Side-chain swaps in a nanobody against a bacterial DUF4411 protein

Covering a greasy patch on a protein means matching its shape without stranding the polar groups around it. The site on this target, a bacterial DUF4411 family protein, posed that problem: it was mostly helical, with aromatic rings and aliphatic side chains lying among serines, a glutamine and an arginine. Nothing was measured in the laboratory, and every structure and outcome here came from a predictive model.

Target sequence: MDFRTPPASAIFPSLREVSAWASGQSYEPAAVSAFLQVADYYLVAQARARGDAVVTHEVPSQSARRIKIPDACIGLGIKCMTPYEMLRRERARFVLAAG

Starting nanobody sequence: EVQLVESGGGLVQAGDSLRLSCTASGRTSGIKLMAWFRQAPGKEREFVSVIIPAYGPADYADSVRGRFSISADSAKNTVYLQMNSLKPEDTAVYYCAVGLSLFLFDARSPSEYAHWGQGTQVTVSS

Modelled complex:
């Protein structure tokens, strides 16, 4: 299912909507401030504006002291998956190196 | 503190192009947004364009969309405004502005911007 990518200017309303979401939750003010200062905030806003899924190694935090990417994705209705989930869905043709 | 220096203004004829530049100096590491506003005599300062230099996205006022293009050179802390197909109604003092946060109430509002340049005059004769 393909959706049209929104214009680049759609990022600005999306930045506002993500920050409003973060400020409207029960997170500690320091957690909100930290989230708004980092690249994660922009990544979530961009994914929202484009209708993209977010790929991240993070797991939901369960803490009012930290906003992680999957926390924001869940709250904003953005699809979020790990790199392993992404590879399984695309039937990766390459063998992953053993760690 | 941040200091902003605009250049590139001048007198041109309708249909001409001009390129404005604005270089930021001082404590520039906190700059998240760079924008252009303009003010014609007797009017309020109006939004022209904004860019997020770290990531590239830009927005434009409807009156300049398709004619003006904003770009940034993060290595030089410089923002540019390429103004094509200039019209007499584009005559104004053009101001560079920087914002310190991506948390915006309204990216087109002057109140979102922390530092301003002194302005450069653009005059477009018919």
């Amino acid at each position: 299912m393909d959706f049209r990518t929104p214009p680049a200017s759609a990022i600005f309303p999306s930045l506002r909507e993500v920050s409003a979401w973060a400020s409207g939750q029960s997170y500690e003010p320091a957690a909100v401030s930290a989230f708004l200062q980092v690249a994660d905030y922009y990544l979530v806003a961009q994914a929202r504006a484009r209708g993209d899924a977010v790929v991240t190694h993070e797991v939901p935090s369960q803490s009012a002291r930290r906003i992680k990417i999957p926390d924001a994705c869940i709250g904003l209705g953005i699809k979020c998956m790990t790199p392993y989930e992404m590879l399984r869905r695309e039937r990766a043709r390459f063998v992953l190196a053993a760690g | 503190e941040v200091q902003l220096v605009e250049s590139g203004g001048g007198l041109v004829q309708a249909g001409d192009s001009l390129r404005l530049s604005c270089t930021a100096s001082g404590r520039t590491s906190g700059i998240k947004l760079m924008a252009w506003f303009r003010q014609a005599p007797g009017k309020e300062r109006e939004f022209v364009s904004v860019i997020i230099p770290a990531y590239g996205p830009a927005d434009y006022a409807d009156s300049v969309r398709g004619r003006f293009s904003i770009s940034a050179d993060s290595a030089k802390n410089t923002v540019y405004l390429q103004m094509n197909s200039l019209k007499p109604e584009d005559t104004a003092v053009y101001y560079c502005a920087v914002g310190l946060s991506l948390f915006l109430f309204d990216a087109r509002s002057p109140s979102e911007y922390a530092h301003w340049g002194q302005g450069t005059q653009v005059t477009v004769s018919s």

Residues were numbered sequentially along each chain, without an antibody numbering scheme. In the starting complex, the binder's CDR2 and CDR3 loops converged on target Phe12, with further contacts at target Tyr41, Tyr42 and nearby residues. All swaps were made in the binder, and each design was compared with the parent sequence, meaning the best one found up to that point.

The first design changed proline 57 to histidine and phenylalanine 103 to leucine. Pro57 in CDR2 had rested on target Ile11 and Tyr42, and Phe103 in CDR3 on target Ser19 and Leu36. Predicted affinity was essentially unchanged, so the parent stayed. His57 hydrogen-bonded to target Tyr42 and Gln46, but Leu103 lost target Leu36, and binder Val50 and Asp59 came off target Phe12. The gains and losses may have cancelled.

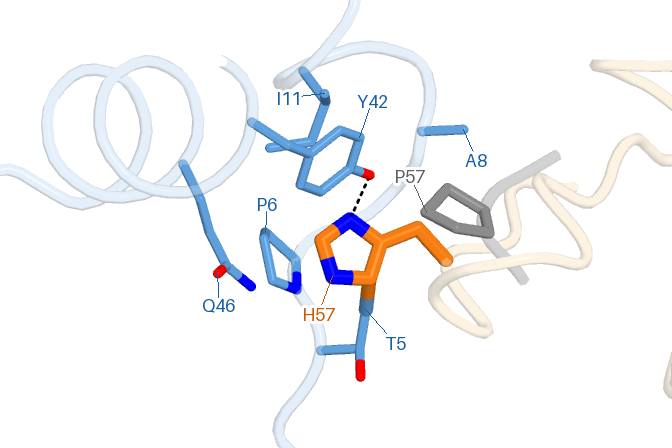
Proline 57 to histidine near target Ile11, Tyr42 and Gln46, with the old side chain in gray, the new one in orange and target residues in blue. These views use one predicted model apiece and draw its polar contacts as dashes; some don't hold up in repeat predictions, and the text doesn't count them.

Next came leucine 102 to glycine with phenylalanine 103 to methionine. The backbone of Leu102 had hydrogen-bonded to target Tyr41, beside Phe103's contacts with target Ser19 and Leu36. This was a poorer predicted binder and was dropped. The model found no reliable placement for it. Glycine can still make backbone hydrogen bonds, but two flexible residues in a row may have loosened CDR3.

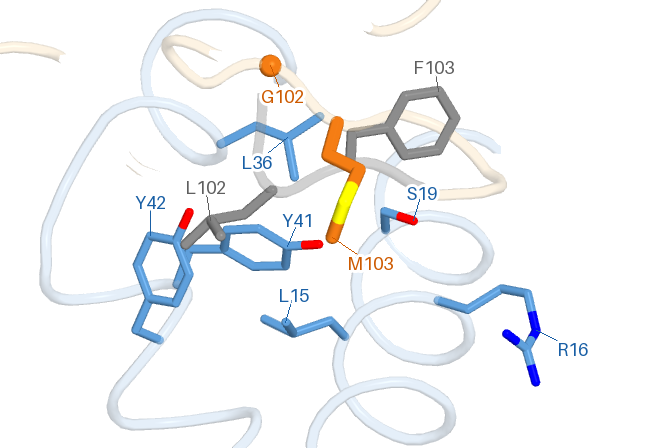
Leucine 102 to glycine and phenylalanine 103 to methionine, near target Ser19, Leu36 and Tyr41.

Another design paired proline 57 to leucine with leucine 104 to tryptophan, altering the residue against target Ile11 and Tyr42 and one against target Phe12. Predicted affinity decreased, and neither swap was kept. With no trustworthy complex to inspect, the cause was uncertain, though tryptophan may have been too large for the space beside target Phe12.

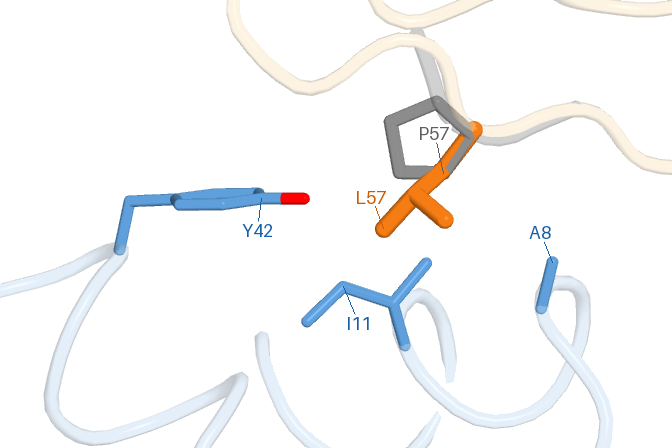
Proline 57 to leucine, laid onto the earlier design's pose, near target Ala8, Ile11 and Tyr42.

Leucine 100 to phenylalanine was combined with alanine 107 to tyrosine, both in CDR3. Leu100 had made no consistent contact, while Ala107 had touched target Phe12. The pair was expected to help, and this design became the parent. Tyr107 lay against target Phe12, Phe100 just grazed target Gln37, and binder Leu102 picked up target Tyr42. A ring plausibly covered more of the exposed phenylalanine than a methyl group could, although the two swaps were never separated.

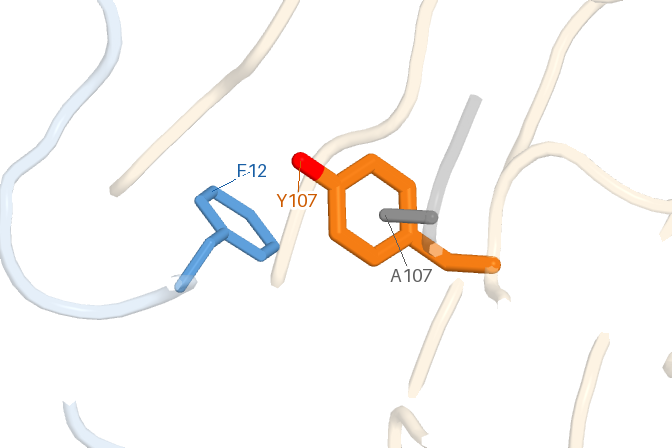
Alanine 107 to tyrosine beside target Phe12.

The following design changed isoleucine 31 to leucine and alanine 58 to isoleucine. Ile31 in CDR1 had no stable contact, and Ala58 in CDR2 only brushed target Ser9 and Phe12. By the model, the result was much less likely to bind, and the parent was retained. No dependable pose emerged. A branched side chain at 58 may have kept CDR2 from approaching the target helix.

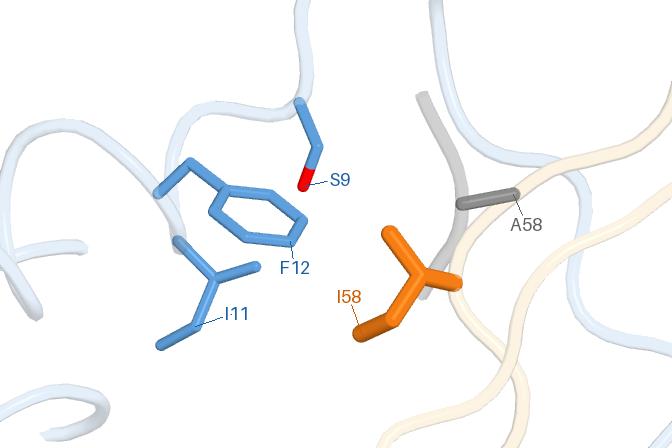
Alanine 58 to isoleucine near target Ser9, Ile11 and Phe12.

Isoleucine 31 to leucine was then paired with phenylalanine 105 to glutamate. Ile31 lay off the interface, and Phe105 had made slight contact with target Arg16. Predicted affinity increased, and both swaps entered the parent. The binder shifted: its Leu33 reached target Phe12 as its Val50 and Asp59 left, Pro57 met target Thr5, and Ala58 formed a backbone-to-backbone hydrogen bond with target Ala8. Glutamate may have suited the nearby arginine's positive charge, but that contact remained faint, and Leu31 still made no steady contact. Tolerance of Leu31 here pointed to Ile58 as the previous design's problem.

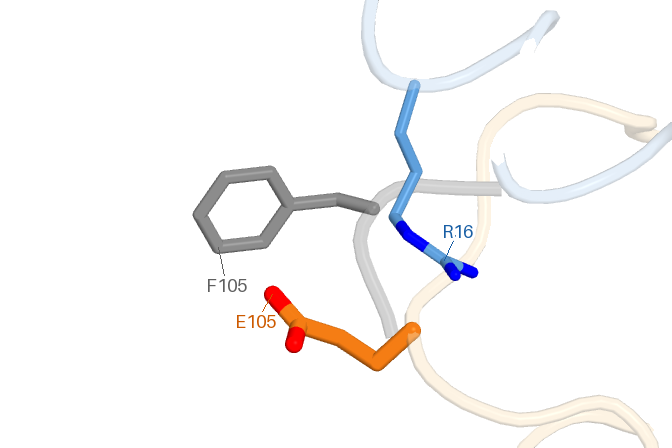
Phenylalanine 105 to glutamate near target Arg16.

Leucine 33 to proline and tyrosine 55 to leucine replaced residues that sat on target Phe12 and Tyr42, respectively. Together they were expected to hurt badly, and they were discarded. The model could not place the binder with confidence. Proline may have distorted the backbone at the end of CDR1, while leucine gave up a contact between aromatic residues.

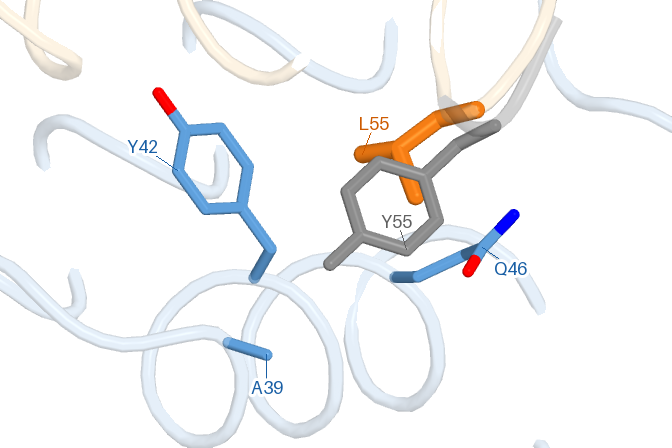
Tyrosine 55 to leucine near target Ala39, Tyr42 and Gln46.

The next design carried tyrosine 55 to valine and phenylalanine 103 to isoleucine. The old rings had covered target Tyr42 on one side and target Ser19 and Leu36 on the other. It was a far poorer predicted binder, without a credible pose, and the parent stood. Both designs lacking Tyr55 had fared badly, suggesting that its ring mattered, though each had a second swap.

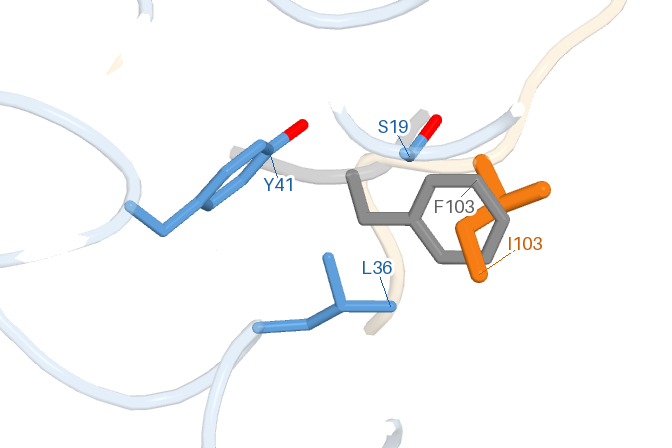
Phenylalanine 103 to isoleucine near target Ser19, Leu36 and Tyr41.

Aspartate 59 to valine accompanied leucine 104 to tyrosine. Asp59 had skimmed target Ala8 and Ser9, and Leu104 had pressed on target Phe12. Predicted affinity fell sharply, so neither was adopted. Val59 made firmer contact with its two neighbors, and Tyr104 formed a backbone hydrogen bond to target Arg16 but no longer covered target Phe12. The binder moved, losing Ala58's backbone bond and Leu102's contact with target Phe12. The new contacts apparently did not repay these losses.

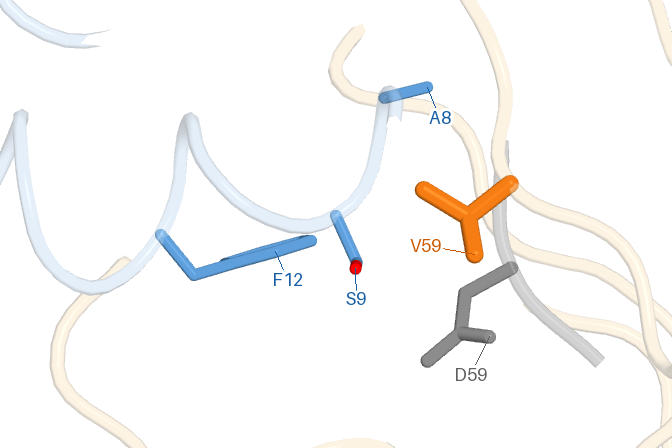
Aspartate 59 to valine near target Ala8, Ser9 and Phe12.

Phenylalanine 103 to leucine was tried with leucine 104 to phenylalanine, exchanging the residue on target Ser19 and Leu36 with the one on target Phe12. The model judged this design much less likely to bind, and it was set aside. Leu103 kept only target Leu36, while Phe104 spread across target Phe12, Leu15 and Arg16. However, binder Leu33 left target Phe12 and Ala58's backbone bond disappeared. Every design with an aromatic residue at 104 had now fallen behind, perhaps because a ring there displaced other contacts.

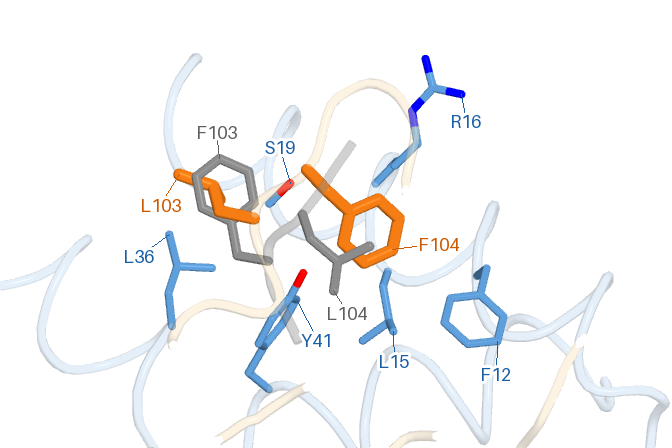
Phenylalanine 103 to leucine and leucine 104 to phenylalanine, near target Phe12, Leu15, Arg16 and Leu36.

Phenylalanine 103 to alanine was made alone, removing the ring that had lain against target Ser19 and Leu36. This gave a better predicted binder and a new parent. Ala103 touched target Leu36 and Tyr41, binder Leu102 gained target Leu15, and binder Pro57 gained target Ala8. As the only swap, it accounted for the change. The smaller side chain probably let the loops settle closer to the target.

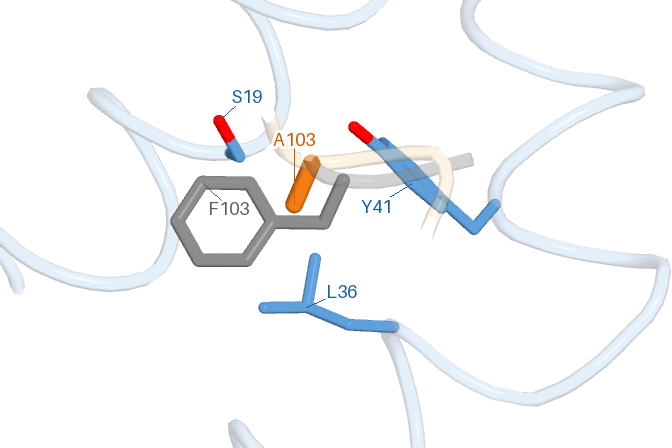
Phenylalanine 103 to alanine among target Ser19, Leu36 and Tyr41.

Valine 50 to lysine was then combined with alanine 103 to phenylalanine. Val50 had been at the fringe of target Ala8, and Ala103 against target Leu36 and Tyr41. Predicted affinity dropped steeply, and the parent was kept. No reliable pose was found. Restoring Phe103 undid the preceding gain, but earlier parents had docked with it, so the likelier cause of the lost pose was a long, charged lysine near a nonpolar surface.

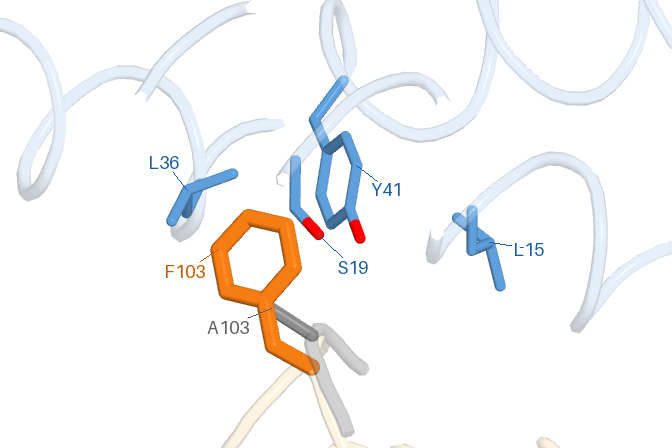
Alanine 103 to phenylalanine, laid onto the earlier design's pose, near target Leu15, Ser19, Leu36 and Tyr41.

A further design changed proline 57 to tryptophan and alanine 103 to glutamine. Pro57 had nestled among target Thr5, Ala8 and Ile11, and Ala103 between target Leu36 and Tyr41. These swaps were expected to hurt greatly and were not carried forward. The binder's placement became uncertain. Both put larger side chains into close quarters, so crowding was plausible at either position.

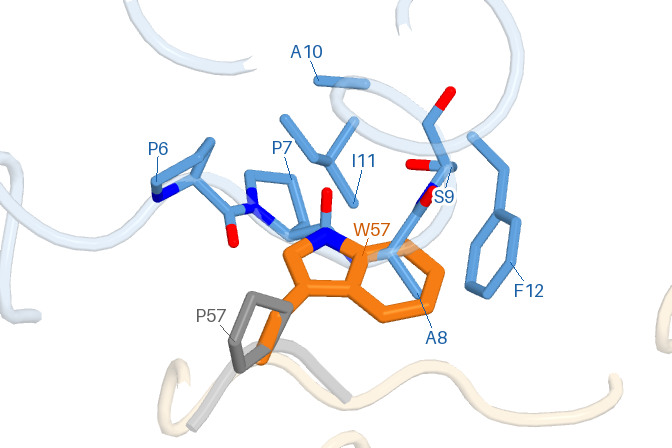
Proline 57 to tryptophan, laid onto the earlier design's pose, near target Pro6, Ala8, Ile11 and Phe12.

Serine 101 to tyrosine came with glutamate 105 to aspartate. Ser101 had lightly touched target Gln37, and Glu105 by now made a backbone hydrogen bond to target Arg16. The outcome was a much poorer predicted binder, leaving the parent in place. Tyr101 lay against target Gln37, but Asp105 only grazed target Arg16 and Ser19. The pose shifted, costing Ala58 its backbone bond and binder Leu33 its hold on target Phe12. Either the added bulk or the shorter acid could have moved the loop.

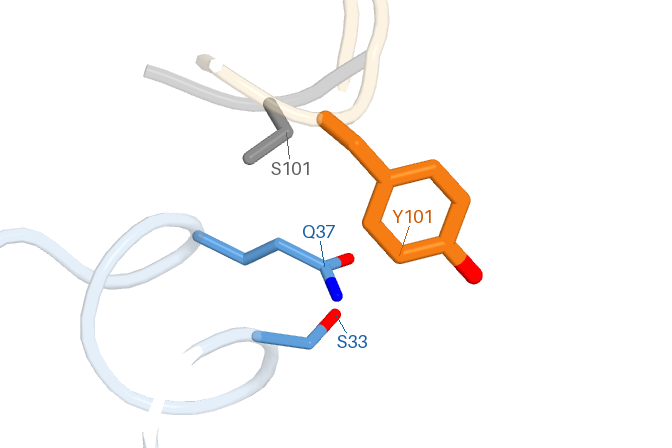
Serine 101 to tyrosine near target Ser33 and Gln37, with the old binder laid onto the new pose.

Glycine 56 to phenylalanine and serine 101 to phenylalanine placed rings where small residues had brushed target Thr5 and Gln37, respectively. By the model, binding became far less likely, and the design was dropped. Phe56 found no lasting partner, and Phe101 scarcely reached target Tyr41. As the binder shifted, its Leu102 lost target Phe12 and its Ala103 lost target Leu36. The rings seemed to disturb the fit while adding little.

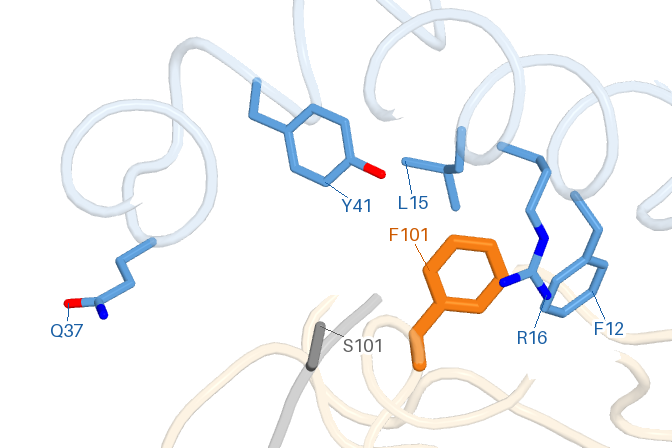
Serine 101 to phenylalanine, with target Phe12, Gln37 and Tyr41.

Alanine 103 to asparagine was paired with leucine 104 to isoleucine. Ala103 had contacted target Leu36 and Tyr41, and Leu104 target Phe12. Predicted affinity rose, and the design replaced the parent. Asn103 hydrogen-bonded to target Ser19 and still lay against target Tyr41, Ile104 stayed on target Phe12, and binder Pro57 regained target Tyr42. A short amide may have satisfied the serine without phenylalanine's bulk, though isoleucine could have shared the credit.

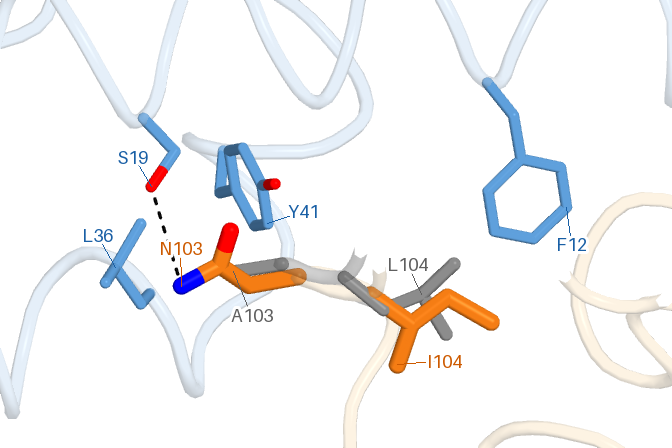
Alanine 103 to asparagine and leucine 104 to isoleucine, near target Phe12, Ser19, Leu36 and Tyr41.

That design was the best overall, a far better predicted binder than the start, with a confidently modelled interface. It carried Leu31, Phe100, Asn103, Ile104, Glu105 and Tyr107.

Final nanobody sequence: EVQLVESGGGLVQAGDSLRLSCTASGRTSGLKLMAWFRQAPGKEREFVSVIIPAYGPADYADSVRGRFSISADSAKNTVYLQMNSLKPEDTAVYYCAVGFSLNIEDYRSPSEYAHWGQGTQVTVSS

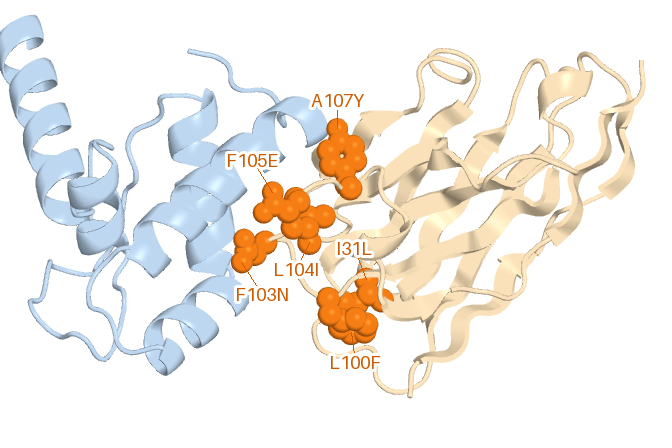
The final complex, with the target in pale blue, the binder in pale orange and side chains that differ from the start as orange spheres.

The predictions favored a nonpolar cluster around target Phe12, built from binder Leu33, Ile52, Leu102, Ile104 and Tyr107, with a medium aliphatic side chain at 104 and a ring at 107. They favored keeping binder Tyr55 on target Tyr42 and compact Pro57 against target Thr5, Ile11 and Tyr42. Binder position 103 did best with alanine or with asparagine, which could pair with target Ser19. Hydrogen bonds involving backbone atoms surrounded this core, joining binder Ala58 to target Ala8, Tyr107 to target Ser9, Glu105 to target Arg16 and Lys32 to target Gln37.

The model disfavored designs with aromatics at binder positions 56, 101 or 104, large nonpolar residues at 57 or 58, lysine at 50, proline at 33 or glycine at 102. These warnings came from paired swaps and were therefore tentative. Overall, the predictions favored side chains that left the loops seated around target Phe12 over bulkier ones that added a contact at the expense of that fit.